The target is MraZ, a bacterial transcriptional regulator.

Target sequence: MFYGEYAHGIDNKGRLILPSRIREVAKAHFVEKFYLTRGLDKCLFMFSEEEWRSVETKFKALPFTRQDSRKFNRLYFSGAIEVAPDKQGRILIPGYLKDFAGIKKDVVIIGVSSRVEIWAKEAWNEFYQANLDSFEETAEKLIESQ

The site combines the target's C-terminal helical region with nearby strands and loops and a patch near its N-terminus. The binder is a helical minibinder of 89 residues.

Starting design: DKEKEFKKAVAETSAVLDETAEKYGDSDEGSDKILKTIFANAMAPEADSYGYAELLNRFKDKIADKYKPEYEKLYNGLLKIAKKEAAAQ

Computed backbone of the complex, before any changes:
Amino acid sequence: MFYGEYAHGIDNKGRLILPSRIREVAKAHFVEKFYLTRGLDKCLFMFSEEEWRSVETKFKALPFTRQDSRKFNRLYFSGAIEVAPDKQGRILIPGYLKDFAGIKKDVVIIGVSSRVEIWAKEAWNEFYQANLDSFEETAEKLIESQ
Amino acid sequence: DKEKEFKKAVAETSAVLDETAEKYGDSDEGSDKILKTIFANAMAPEADSYGYAELLNRFKDKIADKYKPEYEKLYNGLLKIAKKEAAAQ
């Protein structure tokens, strides 16, 4: 659904313009609002409501007595917030999510099929360089975790 | 059904990269965007690693010389993963 890498700035009120291509795709799929949450890395995840419900359902099916399930629920559900673009296509990123992701001014927005990822520019560059050098090993771990 | 979705993802990524190449040519910024876009989408679960290797190869001439080492790491890694995935089937 969502693809590409986009560089944008966040304003001093925490508003971020979504890339026009992401907004066009969202409109074509009748996506009017998103769920913004902490990512698994130092980034933010943004889901359509449909994708958020799917993620929620999959994790609710895990036994709540497992430490991994409890940790995930605290991380994602306690911090998740519904956001909708304003007339100018901007979403508001709350301060606690900006702090979590280390977002100050320069942002990289990445479409990763079913979700959008929002990164501080420097954090994304560091993640890319670190993982490119070990790309084969990192990809194998992702395959194993399926 | 899943295979159709993965090929659609590569095709949609291709459309974004065509726009990138049109806007930036073979510049440093264009090279950086092409490589990182493919990297990010190839990291998605069950991504079509062979499809993304083919896609990256189609943009080889848009990758500036100083980015060729990154190109080679990404391309060779994608081919390794595709070969391993085929062997596991």

At the start, binder helix 1 lies against target Y3 and R21. Helix 2 meets an aromatic surface formed by target W124, F127, Y128 and F135, and helix 4 runs along the target from Y128 to A139. Each candidate makes one substitution in the working design, the best so far. All structures and binding outcomes here are predictions drawn from modeled interfaces, and none is measured.

## Candidate 1: K36→M

Binder K36, in helix 2, rests against target E5, W124 and Y128 and hydrogen-bonds to N125. The computed result for K36→M is much weaker binding to the target.

The variant cannot be placed reliably on MraZ. Methionine keeps a long, flexible chain but lacks the charged amine, which suggests that the bond to N125, or a positive charge near E5, matters. K36 stays.

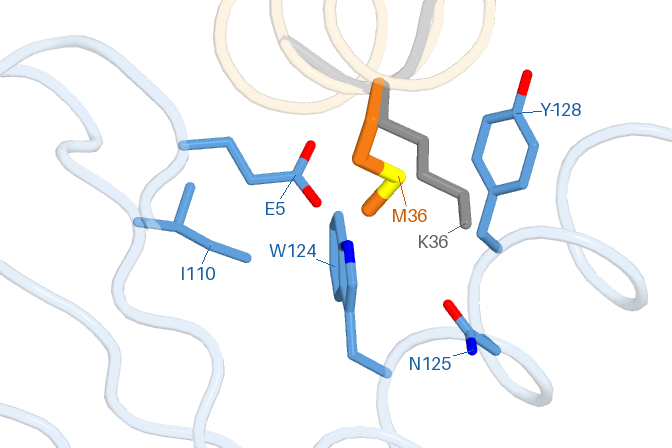
K36→M overlaid on the earlier design's pose, with the old side chain in gray, the new one in orange, and target E5, I110, W124, N125 and Y128 in blue. Each close-up shows one of several predicted models, with close polar atoms joined by dashes; only those that persist from model to model count as bonds in the text.

## Candidate 2: K36→L

Branched, nonpolar leucine now replaces the same lysine beside target E5, W124, N125 and Y128. The predicted affinity of the K36→L variant, set against the working design, comes out far behind.

Again no dependable bound arrangement emerges. Together with the methionine result, this implies that hydrophobic contact with the nearby rings cannot replace lysine's polar tip. The starting design remains the working design.

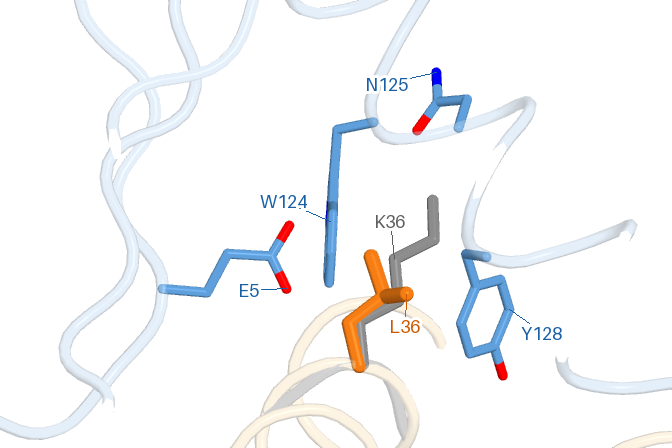
K36→L overlaid on the earlier design's pose, with target E5, W124, N125 and Y128.

## Candidate 3: E12→G

Binder E12, in helix 1, leans on target Y3. With E12→G, the model suggests, the binder may well bind the target more avidly.

G12 only grazes Y3, so no new contact explains the gain, and glycine usually makes a helix less stable. One possibility is that holding a carboxylate against the ring, partly away from water, costs more than the contact returns. E12→G enters the working design.

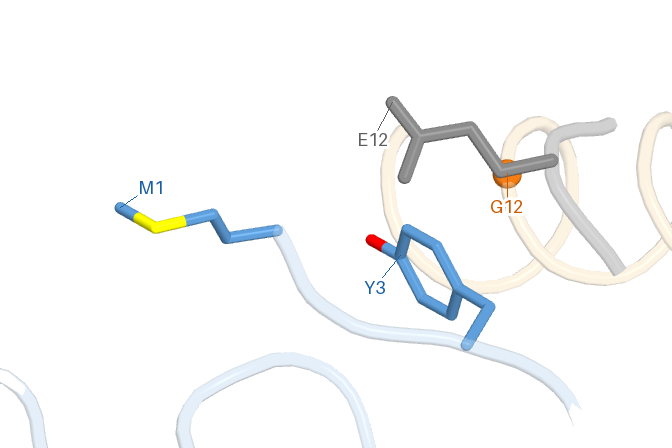
E12→G with target M1 and Y3.

## Candidate 4: A40→Q

Binder A40, in helix 2, sets its methyl group against target W124. In the model, the A40→Q variant looks like a much worse binder than the working design.

Q40 keeps W124, reaches target I110 and V112, and hydrogen-bonds to E117. However, binder F39 comes away from target W124 and F127, and binder E70 loses its hydrogen bond to target Y128. The longer side chain probably wedges apart aromatic packing that is worth more than the added contacts. A40 stays.

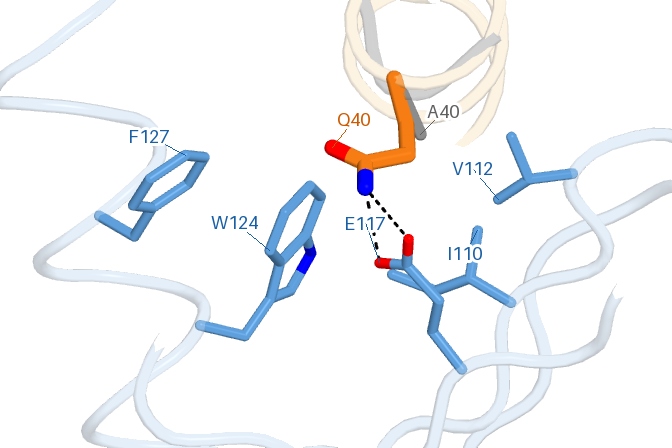
A40→Q with target I110, V112, E117, W124 and F127.

## Candidate 5: L74→F

Binder L74, in helix 4, contacts target F135. L74→F is predicted to leave the binder holding the target less tightly.

F74 touches both F135 and L132 of the target, while binder K73 loses its own contact with L132. The ring may be displacing a neighbor from surface that is already well covered. Leucine is retained.

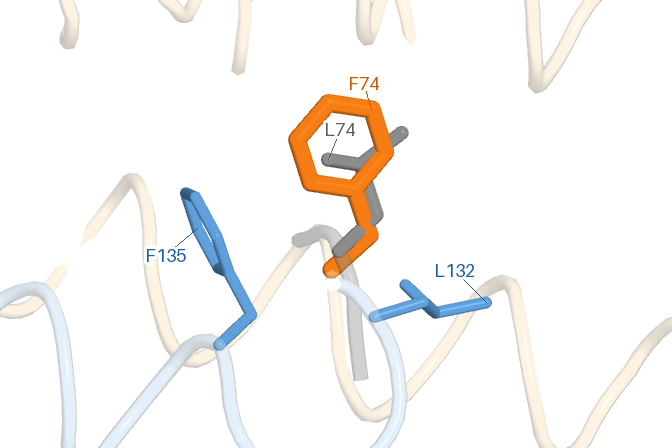
L74→F with target L132 and F135.

## Candidate 6: V16→N

Binder V16, in helix 1, sits against target Y3 and R21. As a result of V16→N, predicted affinity is neither appreciably gained nor lost.

N16 keeps the contact with Y3 and gives up R21. The position seems to tolerate a polar side chain of similar size, perhaps because contact with R21 contributes little here. The working design keeps V16.

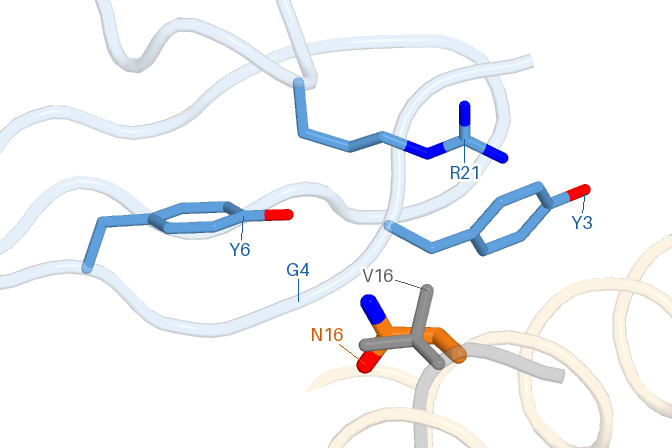
V16→N with target Y3, G4, Y6 and R21.

## Candidate 7: L78→F

Binder L78, a helical turn beyond L74, also meets target F135. The calculation for L78→F gives weaker binding to the target.

F78 still meets F135, and binder L74 picks up target L132. Binder D32 moves away from the like-charged target E5, but binder K36 loses target W124 and binder E70 loses its hydrogen bond to target Q129. Such scattered changes suggest that the binder shifts to accommodate the ring. The substitution is dropped.

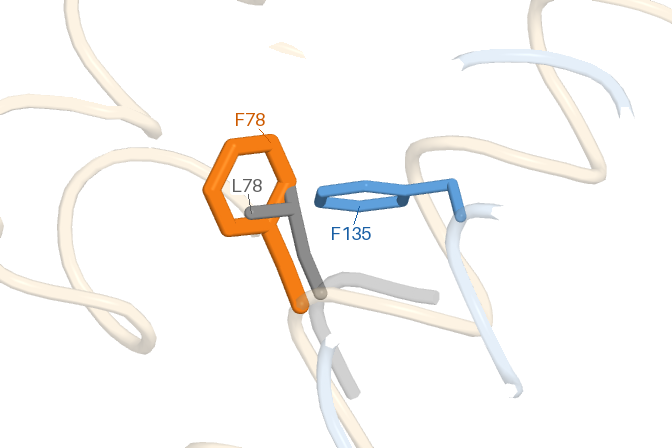
L78→F with target F135.

## Candidate 8: K80→R

Binder K80, in helix 4, lies along target E136 and forms a salt bridge with it. The modeled affinity of the K80→R variant comes out about even with that of the working design.

R80 reproduces both the contact and the salt bridge, so either long, positive side chain appears to serve. K80 stays.

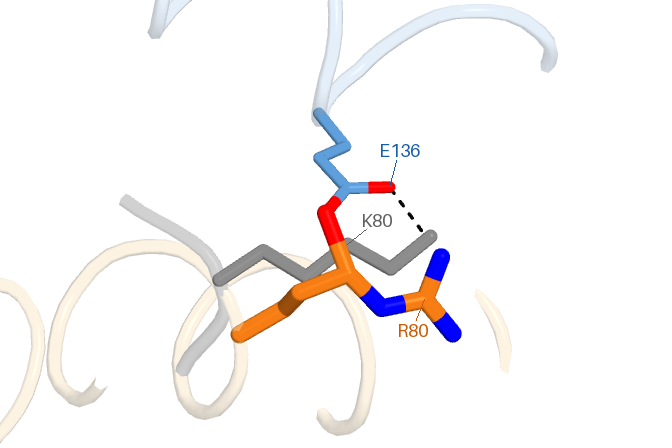
K80→R with target E136.

## Candidate 9: I81→D

Binder I81, in helix 4, covers target F135 and A139. With I81→D, the binder is expected to bind the target less avidly.

D81 makes only glancing contact with F135 and none with A139, and binder L78 also loses F135. A short, charged side chain is likely a poor match for this nonpolar patch. I81 is kept.

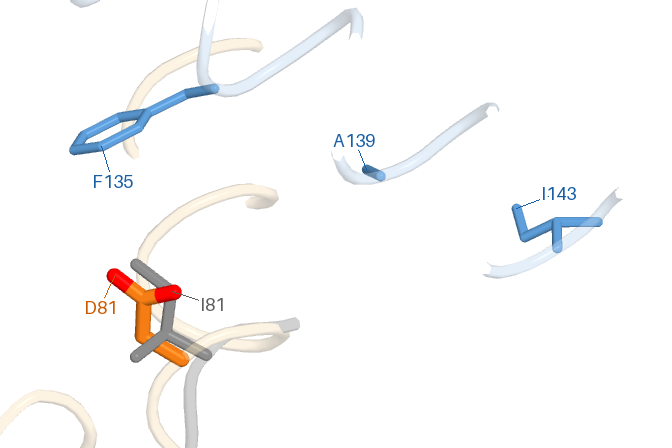
I81→D with target F135, A139 and I143.

## Candidate 10: L35→F

Binder L35, in helix 2, just brushes target Y128. The L35→F variant looks, by prediction, like a far worse binder than the working design.

F35 is no more engaged with Y128, and the hydrogen bond from binder E70 to target Q129 disappears. These contacts hardly explain so large a drop, though the ring might disturb packing between the binder's own helices. L35 stays.

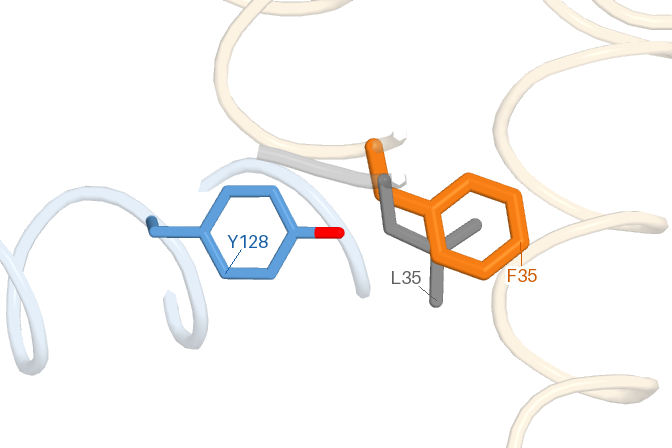
L35→F with target Y128.

## Candidate 11: A9→V

In the working design, binder A9 in helix 1 makes only marginal contact with target Y3 and S113. Going by the model, A9→V probably leaves the binder attached less tightly.

V9 settles against S113 and no longer touches Y3. A branched nonpolar group may suit the polar serine poorly, and valine also favors helices less than alanine does. A9 is retained.

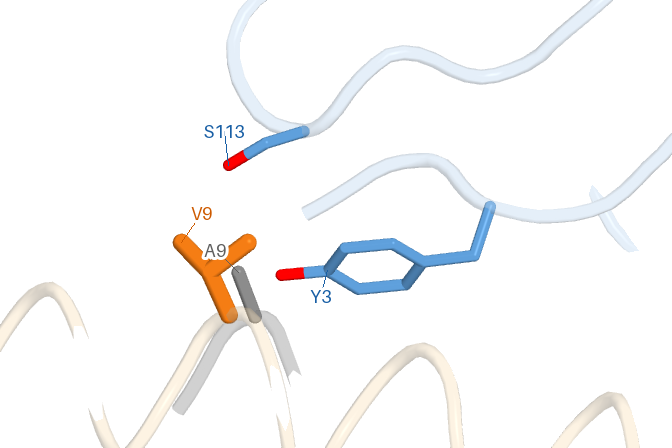
A9→V with target Y3 and S113.

## Candidate 12: E46→D

Binder E46 lies in the loop after helix 2 and has no persistent contact with the target. With the change E46→D, computed affinity is essentially neither gained nor lost.

D46 finds no lasting partner either. Shortening an unengaged side chain while keeping its charge plausibly changes little. E46 stays.

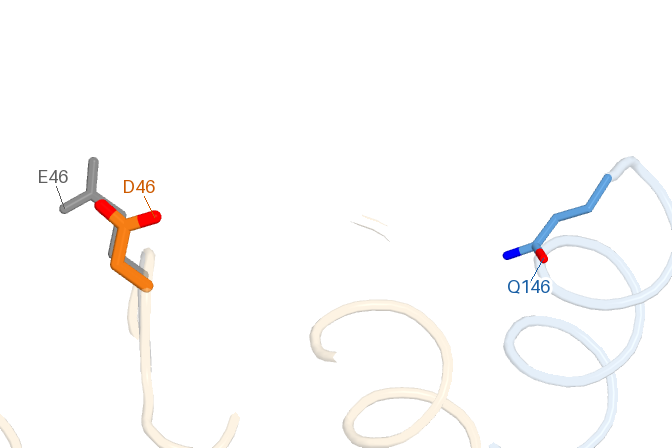
E46→D with target Q146.

## Candidate 13: P45→K

Binder P45, in the same loop, also lacks a regular partner on the target. The computed result for P45→K is tighter binding.

K45 itself stays unengaged, but binder A44 now meets target V112, and binder E46 contacts target S113 and hydrogen-bonds to S114. A hydrogen bond from binder N41 to the backbone of target G111 is lost. Removing proline's backbone constraint may let the loop settle onto the target, although an effect of the added charge cannot be excluded. P45→K joins E12→G in the working design.

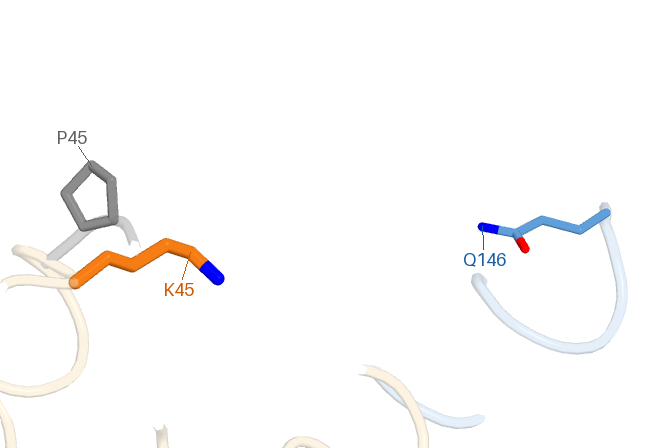
P45→K with target Q146.

## Candidate 14: K73→A

Binder K73, in helix 4, lies across target L132 and forms a salt bridge with D133. Set against the working design, the predicted affinity of the K73→A variant comes out far behind.

The model gives no trustworthy placement for this variant. Alanine removes both the long aliphatic chain and the charge, and either loss could be responsible. K73 stays.

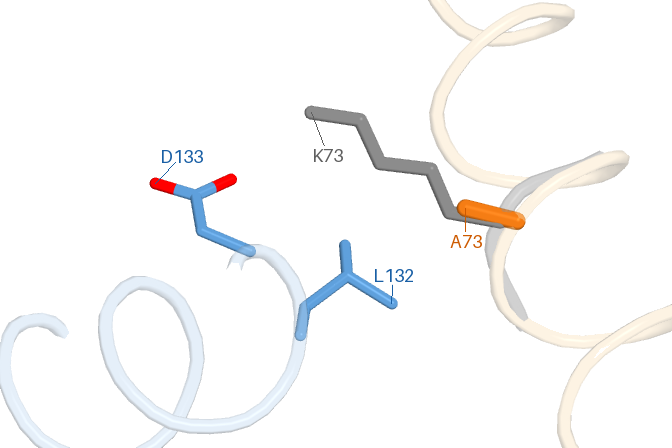
K73→A overlaid on the earlier design's pose, with target L132 and D133.

## Candidate 15: L78→F

Binder L78 still rests on target F135, and the working design now carries K45. With L78→F in this background, the binder is predicted to bind the target far less avidly.

F78 keeps F135. Binder N41 regains its bond to the backbone of target G111, and binder E70 contacts target Y128 but again loses its bond to Q129. The extra bulk seems to unsettle the interface well beyond position 78. Leucine is retained.

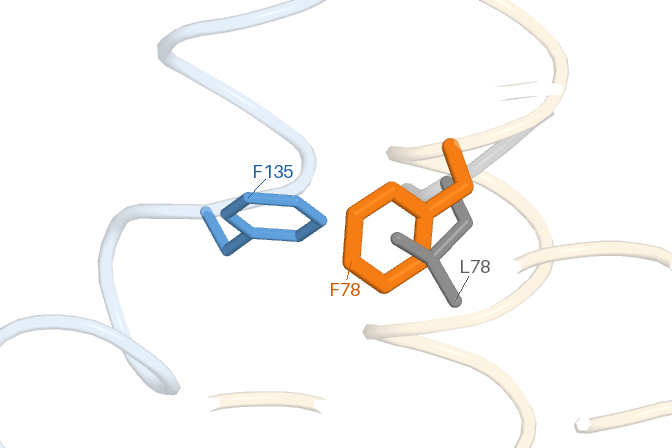
L78→F with target F135.

## Candidate 16: K33→N

Binder K33, in helix 2, hydrogen-bonds to the backbone of target E5. In the model, the K33→N variant looks like a better binder than the working design.

N33 also bonds to the E5 backbone, so the contacts do not account for the gain. A short amide may give up less freedom of motion than lysine in making the bond. K33→N is carried forward with E12→G and P45→K.

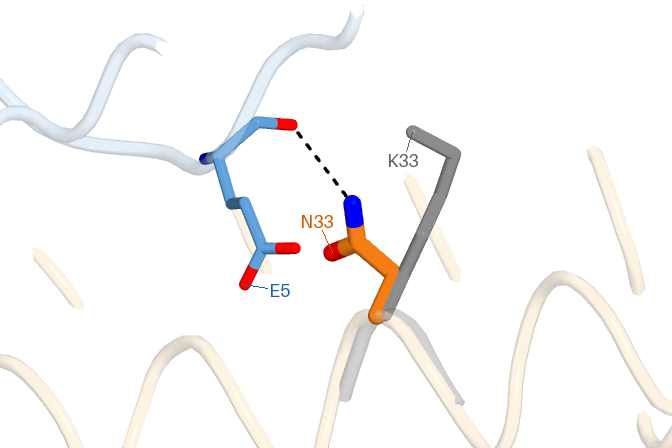
K33→N with target E5.

## Candidate 17: L78→F

With N33 now in the binder, phenylalanine again replaces the leucine facing target F135. By prediction, L78→F probably leaves the binder bound less tightly.

F78 stays on F135, while binder T37 gains target G4 and binder E70 gains target Y128. Binder E46 loses target S113 and S114, and the E70 bond to target Q129 breaks. That bond is lost in all three backgrounds, consistent with the ring nudging helix 4 out of position. L78 stays.

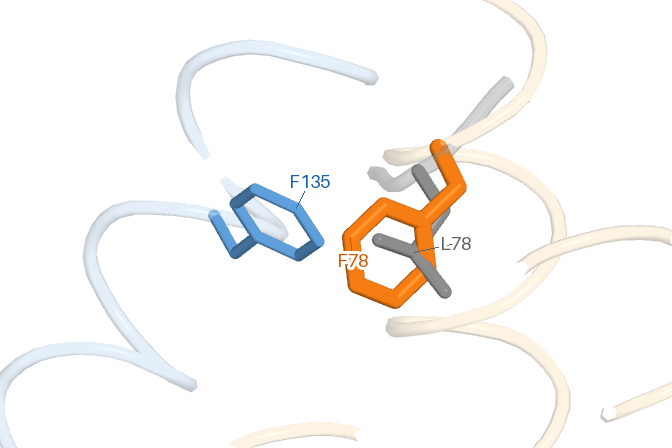
L78→F with target F135.

## Candidate 18: A40→Y

Binder A40 now nestles against target I110 and W124. As a result of A40→Y, a great deal of predicted affinity is lost.

Y40 spreads over target I110, V112, E117, W124 and F127 and hydrogen-bonds to E117. Meanwhile binder F39 loses target W124, binder V16 loses target R21, and the backbone of binder K8 loses its bond to target Y3. As with glutamine, a larger residue here appears to gain contacts by prying others apart. A40 is kept.

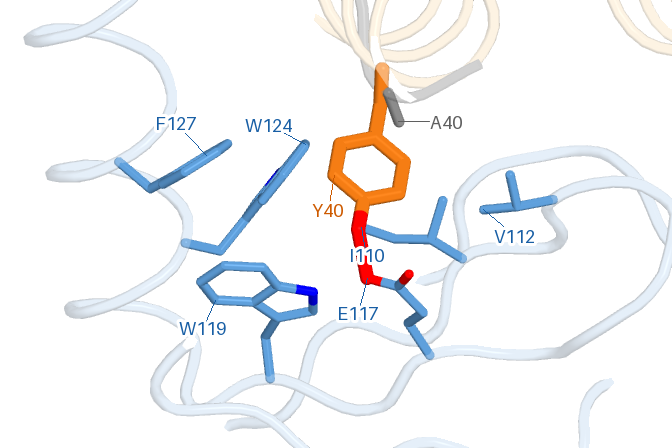
A40→Y with target I110, V112, E117, W119, W124 and F127.

## Candidate 19: K8→E

Binder K8, in helix 1, hydrogen-bonds through its backbone to target Y3. The calculation for K8→E gives roughly unaltered binding.

E8 only skims Y3, and binder A40 loses target I110. The tolerance of a charge reversal suggests that this side chain contributes little. The working design keeps K8.

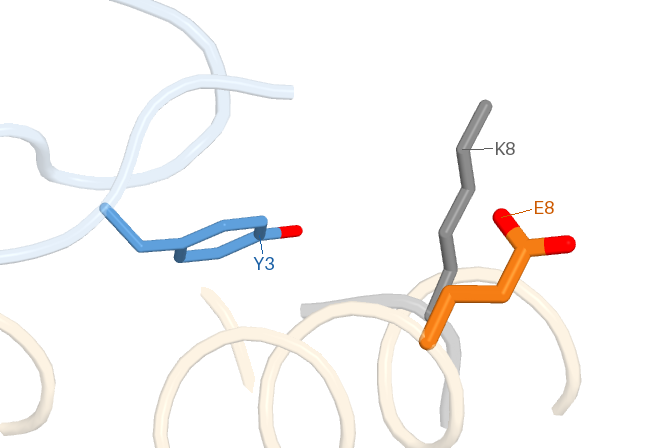
K8→E with target Y3.

## Final design

The best design overall is candidate 16, which carries E12→G, K33→N and P45→K. It is predicted to bind far better than the starting design, and its interface is modeled with confidence.

Final sequence: DKEKEFKKAVAGTSAVLDETAEKYGDSDEGSDNILKTIFANAMAKEADSYGYAELLNRFKDKIADKYKPEYEKLYNGLLKIAKKEAAAQ

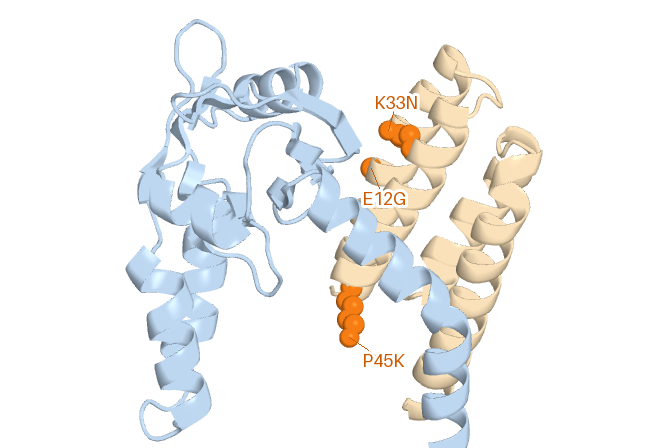
The final complex, with the target in pale blue, the binder in pale orange, and the substitutions E12→G, K33→N and P45→K marked by orange spheres.

## What MraZ wants from a binder

The predictions favor a closely fitted nonpolar center. Binder F39 lies among target W124, F127, Y128 and F135, and the small A40 beside it seems to let the ring seat fully. Binder L74, L78 and I81 surround target F135 with aliphatic side chains.

Around that center, the predictions favor long, positive side chains near the target's acidic and polar groups. Binder K36 faces target E5 and N125, and binder K73 pairs with target D133. Binder position 80 accepts lysine or arginine opposite target E136.

The predicted gains come from outside the center. They favor glycine over glutamate at binder position 12, asparagine over lysine at 33, and lysine over proline at 45, where the neighboring residues then engage target V112, S113 and S114. Binder positions 8 and 16 tolerate the substitutions tried, as does 46, though it is tested only before the loop engages.

The predictions argue against removing the lysines at binder positions 36 and 73, placing aspartate at 81 or valine at 9, enlarging A40, or exchanging the leucines at 35, 74 and 78 for phenylalanine. On this surface, a larger side chain that adds contacts of its own often costs others elsewhere, and predicted binding falls.